Engineer: The target is a VPS37 C-terminal domain-containing protein from Caenorhabditis, and the binder is a nanobody.

Target sequence: MATQLEAMHMELARMDQELADLEVQLVDAHNDFDEFVGDFIDRGLPIQEGDFPDFLEHVDRIITLKERQNALEDRKAALERRVSDSCLVSPCPRLF

Starting design: QVQLVESGGGLVQAGGSLRLSCAASGRTSDLAIMGWFRQAQGKEREFVATILLLDGTEYYTNSVKGRFTISRDDATNTVYLQMNSLKPEDTAIYYCAANDREHLRYGEAPGTFQYWGQGTQVTVSS

Modelled complex:
Amino acid sequence: MATQLEAMHMELARMDQELADLEVQLVDAHNDFDEFVGDFIDRGLPIQEGDFPDFLEHVDRIITLKERQNALEDRKAALERRVSDSCLVSPCPRLF
Amino acid sequence: QVQLVESGGGLVQAGGSLRLSCAASGRTSDLAIMGWFRQAQGKEREFVATILLLDGTEYYTNSVKGRFTISRDDATNTVYLQMNSLKPEDTAIYYCAANDREHLRYGEAPGTFQYWGQGTQVTVSS
Repeated sequence: MATQLEAMHMELARMDQELADLEVQLVDAHNDFDEFVGDFIDRGLPIQEGDFPDFLEHVDRIITLKERQNALEDRKAALERRVSDSCLVSPCPRLF
Repeated sequence: QVQLVESGGGLVQAGGSLRLSCAASGRTSDLAIMGWFRQAQGKEREFVATILLLDGTEYYTNSVKGRFTISRDDATNTVYLQMNSLKPEDTAIYYCAANDREHLRYGEAPGTFQYWGQGTQVTVSS
């Protein structure tokens, strides 16, 4: 029981580290897209249909990372509920 | 299959405002990105503004930043472009475009927007 609960808390901590890593990658992906747009601004050029493949590559990277983040957040929430339910097997002090 | 219909274009004096609407219908649940593009007479179609539908992140071309605002209404699958402080240089046909998640992920062909509206004319007089 206690060892199983300790393992769940360790998994939650690992998920938090993964979420932090994904957030860094999302920030990097947004910065890269901002630089892509900024290069056109610096050159005085519009982003045109010939540029859409590169444009959409940036979008795909951002969407992929956000989907991974959302999926991990859902998995974390499910594990948090399982930890909370473990307190219902034996009396737990109410926390205020 | 998704259909996009633009509305709200028209003639307006410089400094004025217009609000464009893009209504999406059909299989809209997998849409990942919607945006606005414009084509002036004799020029290639260019990016104006986009919104990432998963998290609401907005991107703008520099010439419209601070003047144009993209927004969405999830209940009606409609994206808007609020255009303020309009300039004659904003005169163009404005197109709505969208992609779903599948077309973004399976980019074996050069990426492009899968769905386009018919366009709505915006004319800004000096």

How does it sit?

Analyst: Every structure and binding effect here is computed rather than measured. Numbering runs sequentially along each chain, not by an antibody scheme.

The nanobody uses its framework as well as its CDR loops. Framework Phe37 and Trp116 rest on target Phe52, while Arg45 and Phe47 form backbone hydrogen bonds with target Glu49 and Ile47. On the target's helices, CDR2 reaches His30, Phe33 and Ile62, while CDR3 covers Phe55 and Leu56 and forms salt bridges with Glu67.

Engineer: What does changing the binder's leucine 104 to histidine in CDR3 do?

Analyst: Predicted affinity increases, making this the running best. Leucine lies against target Val59 and Asp60; histidine leaves Val59 but hydrogen-bonds to Asp60. That polar pairing may outweigh the loss of binder Arg105's salt bridge to Glu67 and Phe113's contact with Phe52.

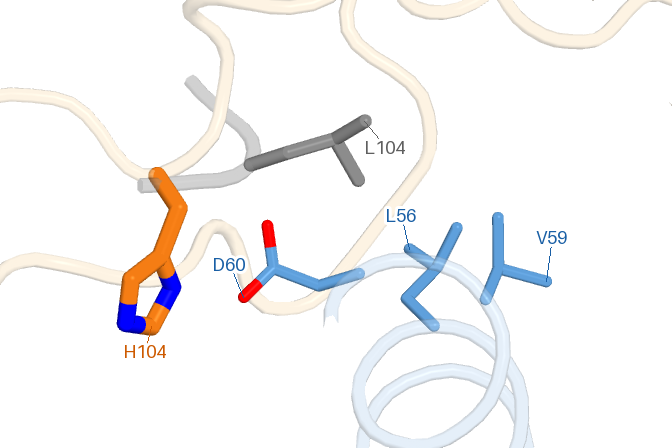
Leucine 104 to histidine, with the old side chain gray, the new one orange, and target Leu56, Val59 and Asp60 blue. The close-ups each come from a single predicted structure, whose polar contacts are dashed; the discussion ignores those that don't recur across predictions.

Engineer: Building on that, asparagine 99 to glycine and proline 110 to lysine?

Analyst: Predicted affinity decreases sharply. The original CDR3 residues only graze target Leu56, and neither replacement makes a lasting contact. Adding glycine while removing proline may loosen the loop.

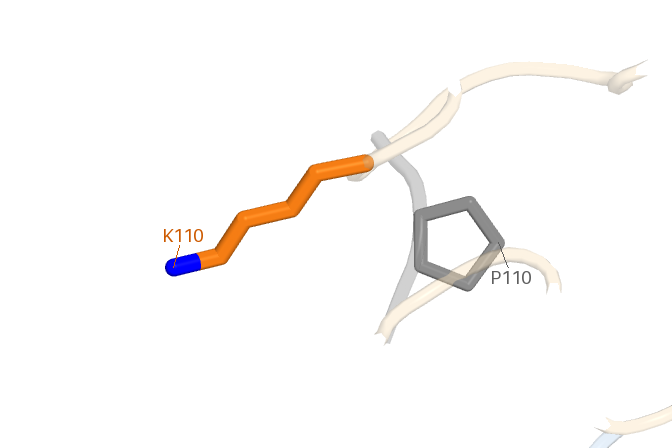
Proline 110 to lysine, with no target residue near enough to draw.

Engineer: And phenylalanine 113 to isoleucine?

Analyst: It decreases predicted affinity. The CDR3 ring spans target Phe55 and Leu56, whereas isoleucine reaches only Leu56, suggesting that this hydrophobic patch needs a broad side chain. Hydrogen bonds from binder Asp55 to target His30 and binder Tyr59 to target Asp34 also disappear.

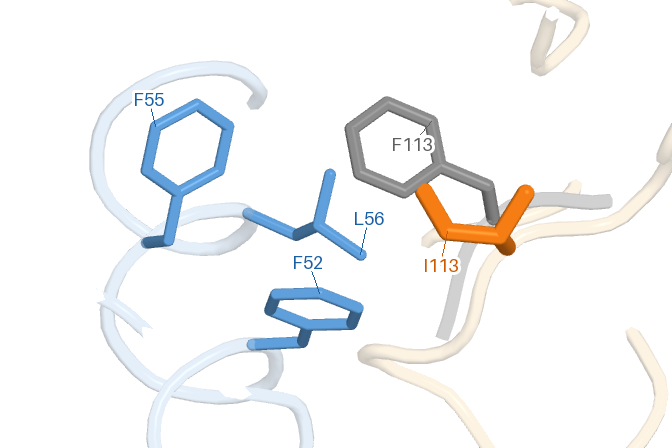
Phenylalanine 113 to isoleucine, beside target Phe52, Phe55 and Leu56.

Engineer: What about asparagine 99 to valine?

Analyst: Predicted affinity decreases. Either residue just brushes target Leu56, so local contacts don't explain it. The effect may be indirect: CDR2 loses the same hydrogen bonds, and its Leu54 leaves target Lys66.

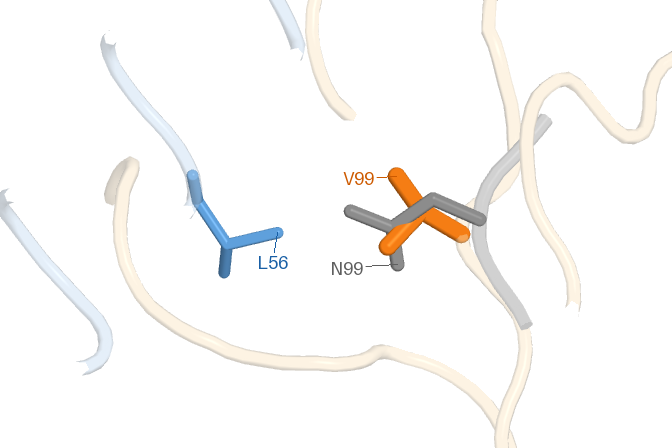
Asparagine 99 to valine, near target Leu56.

Engineer: Leucine 54 to methionine, with phenylalanine 113 to histidine?

Analyst: The pair decreases predicted affinity. In CDR2, methionine keeps target Lys66 but trades Ile63 for Glu67. The more polar His113 holds target Leu56 and, like isoleucine, loses Phe55. Hydrogen bonds to target His30, Asp34 and Asp60 go too. Either replacement could be responsible.

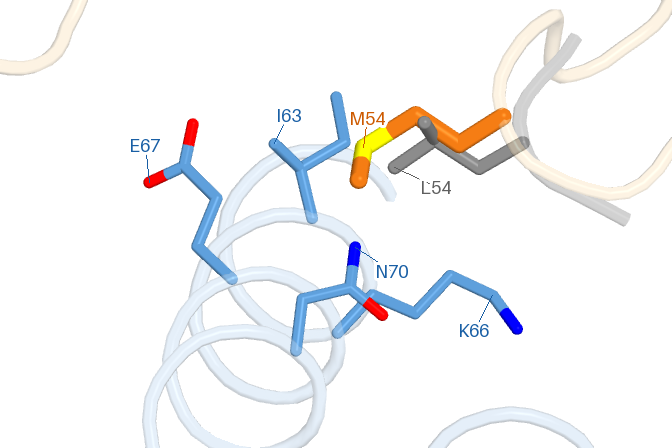
Leucine 54 to methionine, with target Ile63, Lys66, Glu67 and Asn70.

Engineer: How about alanine 32 to aspartate, aspartate 55 to proline and threonine 112 to arginine?

Analyst: There is a large decrease in predicted affinity. Asp32 in CDR1 still touches target Ile63, but its charge sits near Glu67, probably repelling it. Pro55 contacts target Lys66 and gives up the hydrogen bond to His30. Arg112, like threonine, stays marginal near target Leu56. Their individual costs are unknown.

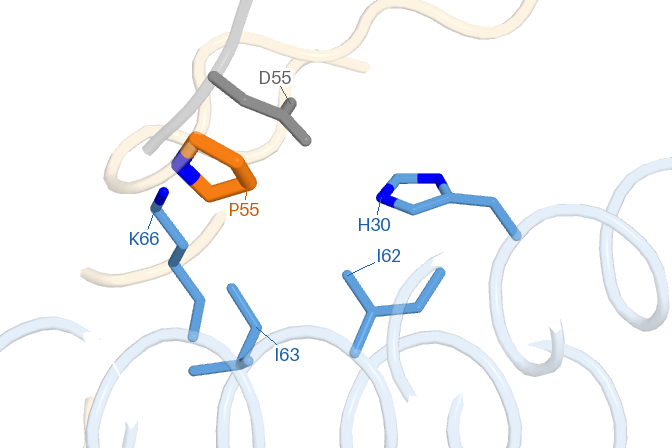
Aspartate 55 to proline, with target His30, Ile62, Ile63 and Lys66.

Engineer: Glycine 111 to leucine, threonine 112 to glutamate and phenylalanine 113 to aspartate?

Analyst: Predicted affinity decreases steeply. The ring's packing against target Phe55 and Leu56 vanishes, along with its neighbours' faint contacts, and binder Arg45 loses its salt bridge to target Glu49. Carboxylates are probably a poor match for this oily surface.

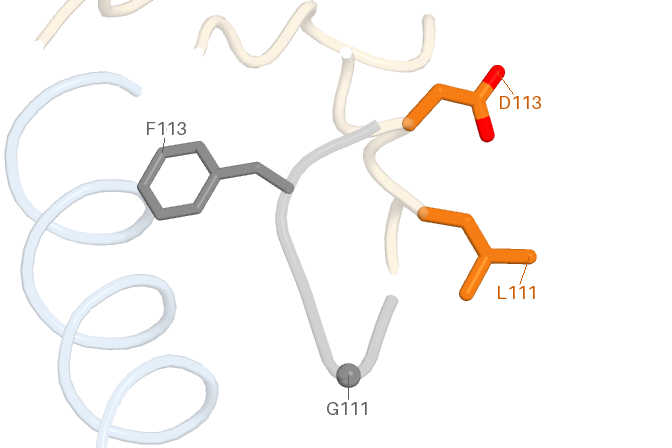
Glycine 111 to leucine and phenylalanine 113 to aspartate, with the old binder overlaid on the new pose and no target residue within drawing range.

Engineer: What comes of leucine 52 to isoleucine and proline 110 to arginine?

Analyst: Predicted affinity is about unchanged, so the running best still carries only His104. Ile52 in CDR2 keeps target Ile62 but loses Val59, and Arg110 finds no stable partner where proline skims Leu56. Hydrogen bonds to target Asp34 and Asp60 also go, so the contacts don't explain the even result.

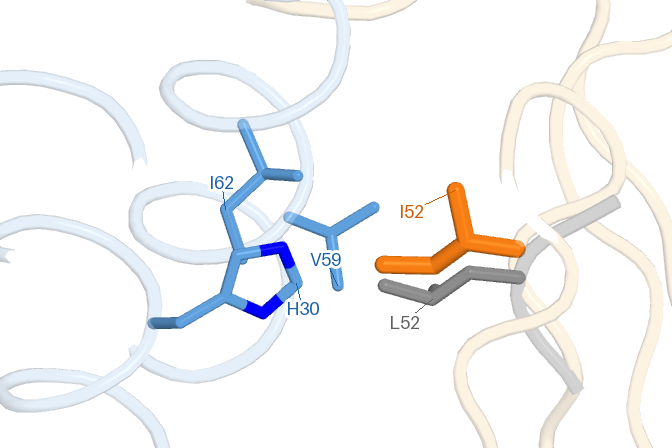
Leucine 52 to isoleucine, with target His30, Val59 and Ile62.

Engineer: Alanine 32 to glycine and phenylalanine 113 to proline?

Analyst: This trial decreases predicted affinity. Without its methyl group, binder position 32 scarcely reaches target Ile63, which binder Leu54 also leaves. Pro113 meets target Phe52 instead of Phe55 and Leu56. Lost hydrophobic cover at either site could account for it.

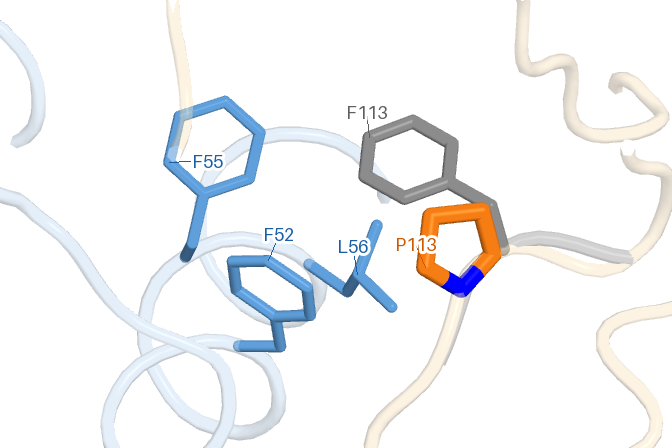
Phenylalanine 113 to proline, with target Phe52, Phe55 and Leu56.

Engineer: Methionine 34 to valine, proline 110 to arginine and glycine 111 to glutamine?

Analyst: Together they increase predicted affinity, and all enter the running best. Here Arg110 lies along target Leu56 and forms a salt bridge with Asp60, which binder His104 largely releases. Position 34 in CDR1 remains without a steady contact, and Gln111, like glycine, only skims target Phe52, Pro53 and Leu56. The salt bridge plausibly helps, but the same arginine makes none in the trial with binder Ile52, so it seems to depend on the accompanying replacements.

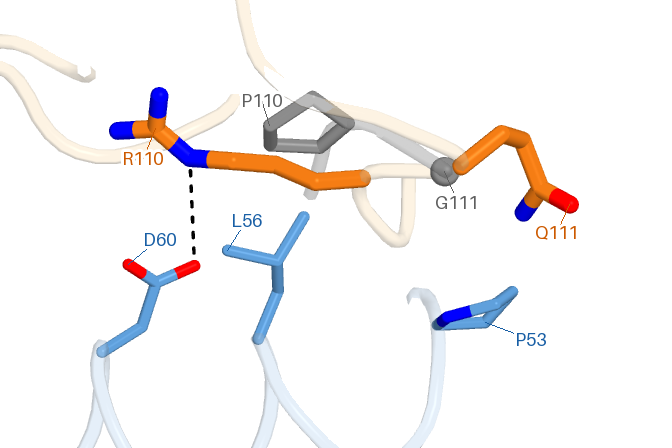
Proline 110 to arginine and glycine 111 to glutamine, with target Pro53, Leu56 and Asp60.

Engineer: Threonine 57 to serine and histidine 104 to leucine?

Analyst: Predicted affinity increases, and both are carried forward. Leu104 settles against target Leu56, where histidine only grazes Asp60. The smaller Ser57 in CDR2 eases off target His30, while binder Phe47, Thr50 and Asn62 gain contacts with target Val37, Phe33 and Gly38, respectively. Some packing at target Ile63 and the backbone bond to Glu49 are lost, suggesting that the nanobody reseats itself.

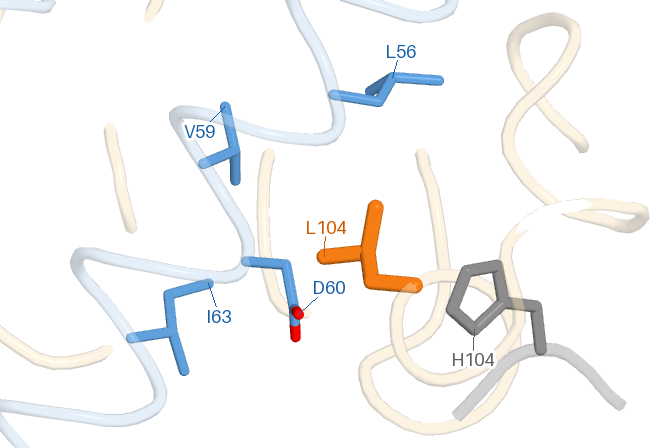
Histidine 104 to leucine, with the old binder overlaid on the new pose, near target Leu56, Val59, Asp60 and Ile63.

Engineer: Leucine 54 to glutamate, arginine 105 to lysine and threonine 112 to isoleucine?

Analyst: Predicted affinity decreases. Glu54 keeps target Lys66 and adds a hydrogen bond to Asn70, but Lys105 lacks arginine's salt bridge to target Glu67. Ile112 stays peripheral, and binder Arg110 leaves target Glu57. No single cause is isolated.

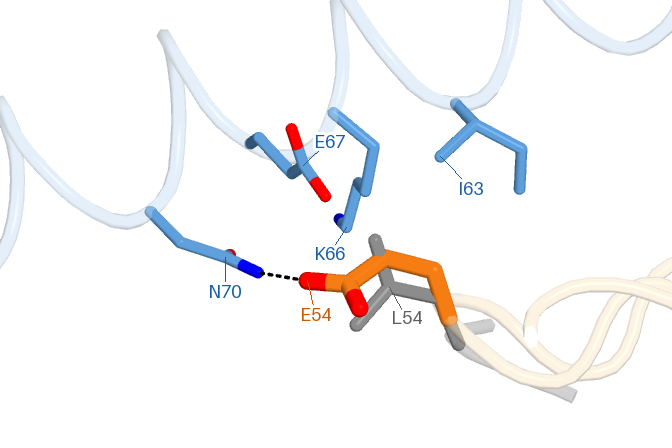
Leucine 54 to glutamate, with target Ile63, Lys66, Glu67 and Asn70.

Engineer: Leucine 52 to isoleucine, leucine 54 to isoleucine and arginine 105 to alanine?

Analyst: Predicted affinity holds about level, and the running best stands. Ile52 adds target Phe33 and Ile63, Ile54 adds target Ile63 and Glu67, and Ala105 forfeits the salt bridge. The broader packing brings no net gain.

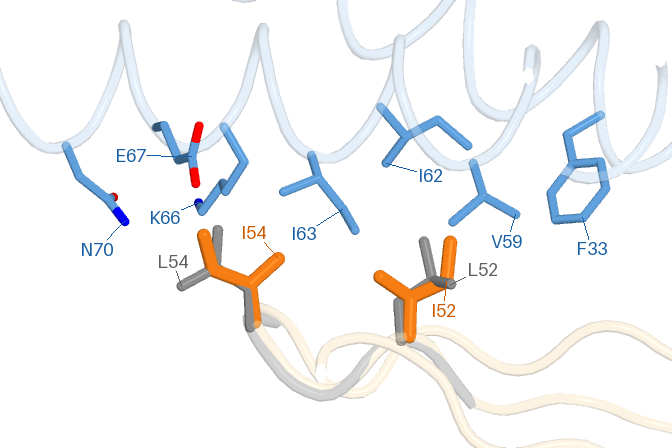
Leucines 52 and 54 to isoleucine, with target residues including Phe33, Ile63 and Glu67.

Engineer: And arginine 105 to alanine alone?

Analyst: Predicted affinity hardly moves, and arginine stays. Alanine only brushes target Asp60, so the lost salt bridge to Glu67 appears dispensable, perhaps because binder Arg101 also pairs with that glutamate.

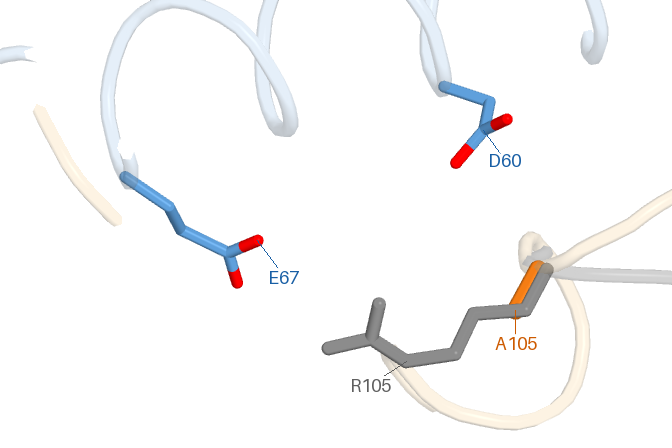
Arginine 105 to alanine, with target Asp60 and Glu67.

Engineer: Tyrosine 59 to phenylalanine and glutamine 111 to arginine?

Analyst: Predicted affinity is much the same, so neither is kept. Phe59 still covers target Phe33 and Asp34, and touches His30 without tyrosine's hydrogen bond. Binder Asp55 and Ser57 bond to His30 instead, possibly compensating. Arg111, like glutamine, makes only glancing contact.

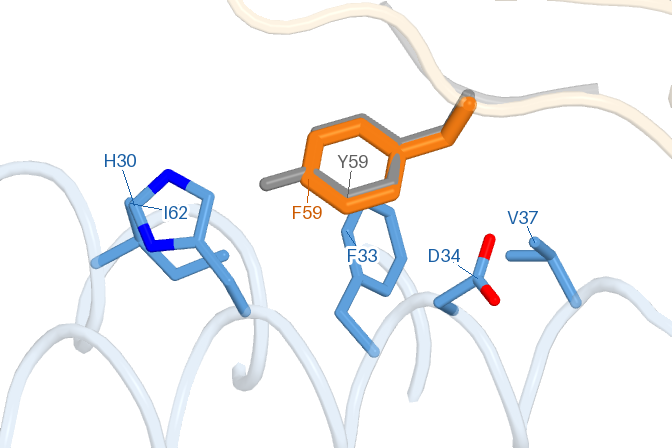
Tyrosine 59 to phenylalanine, with target His30, Phe33, Asp34, Val37 and Ile62.

Engineer: Serine 57 to threonine?

Analyst: Predicted affinity decreases greatly. Threonine rests against target His30, the contacts gained at target Val37, Phe33 and Gly38 disappear, and binder Asn62 shifts to target Ile41. The extra methyl group seems to prevent the closer seating that serine allows.

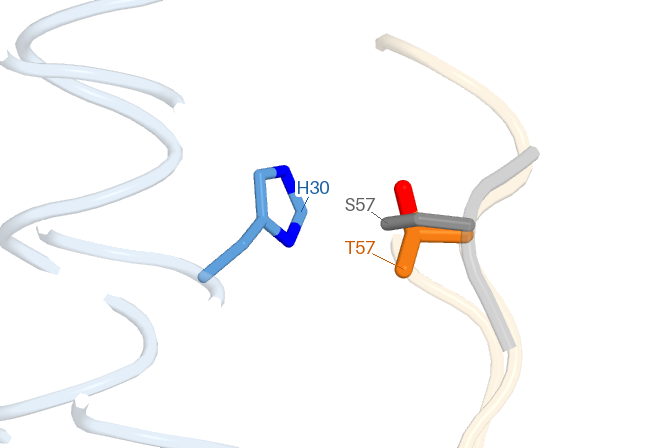
Serine 57 to threonine, beside target His30.

Engineer: Which design is best overall?

Analyst: It carries methionine 34 to valine, threonine 57 to serine, proline 110 to arginine and glycine 111 to glutamine, with Leu104 restored. Its predicted affinity is far above the start's, and its interface is confidently modelled.

Final design: QVQLVESGGGLVQAGGSLRLSCAASGRTSDLAIVGWFRQAQGKEREFVATILLLDGSEYYTNSVKGRFTISRDDATNTVYLQMNSLKPEDTAIYYCAANDREHLRYGEARQTFQYWGQGTQVTVSS

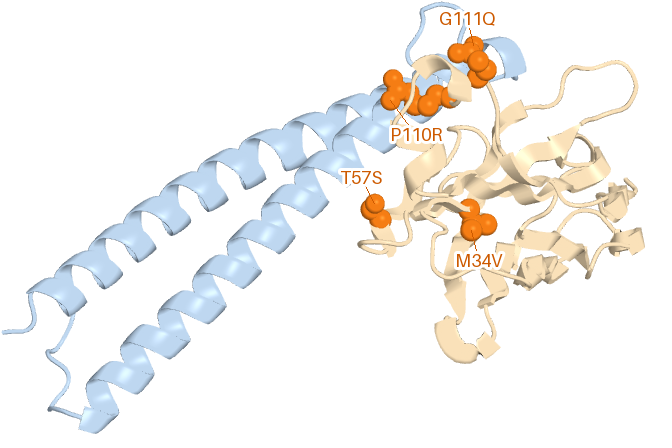
The final complex, with the target pale blue, the binder pale orange and the changed side chains as orange spheres.

Engineer: What does this target want from a binder?

Analyst: The predictions favor aromatic side chains at binder positions 37, 47, 113 and 116 over the target's Phe52, Phe55 and Leu56 patch. They favor arginines at binder 45, 101 and 110 facing target Glu49, Glu67 and Asp60, while binder Arg105 is optional. In CDR2 they favor a small serine at 57, and accept leucine or isoleucine at 52 and 54 and tyrosine or phenylalanine at 59 in the combinations tried. They disfavor replacing binder Phe113 or Asn99, threonine at 57 and, less certainly, an acid at 32 near target Glu67.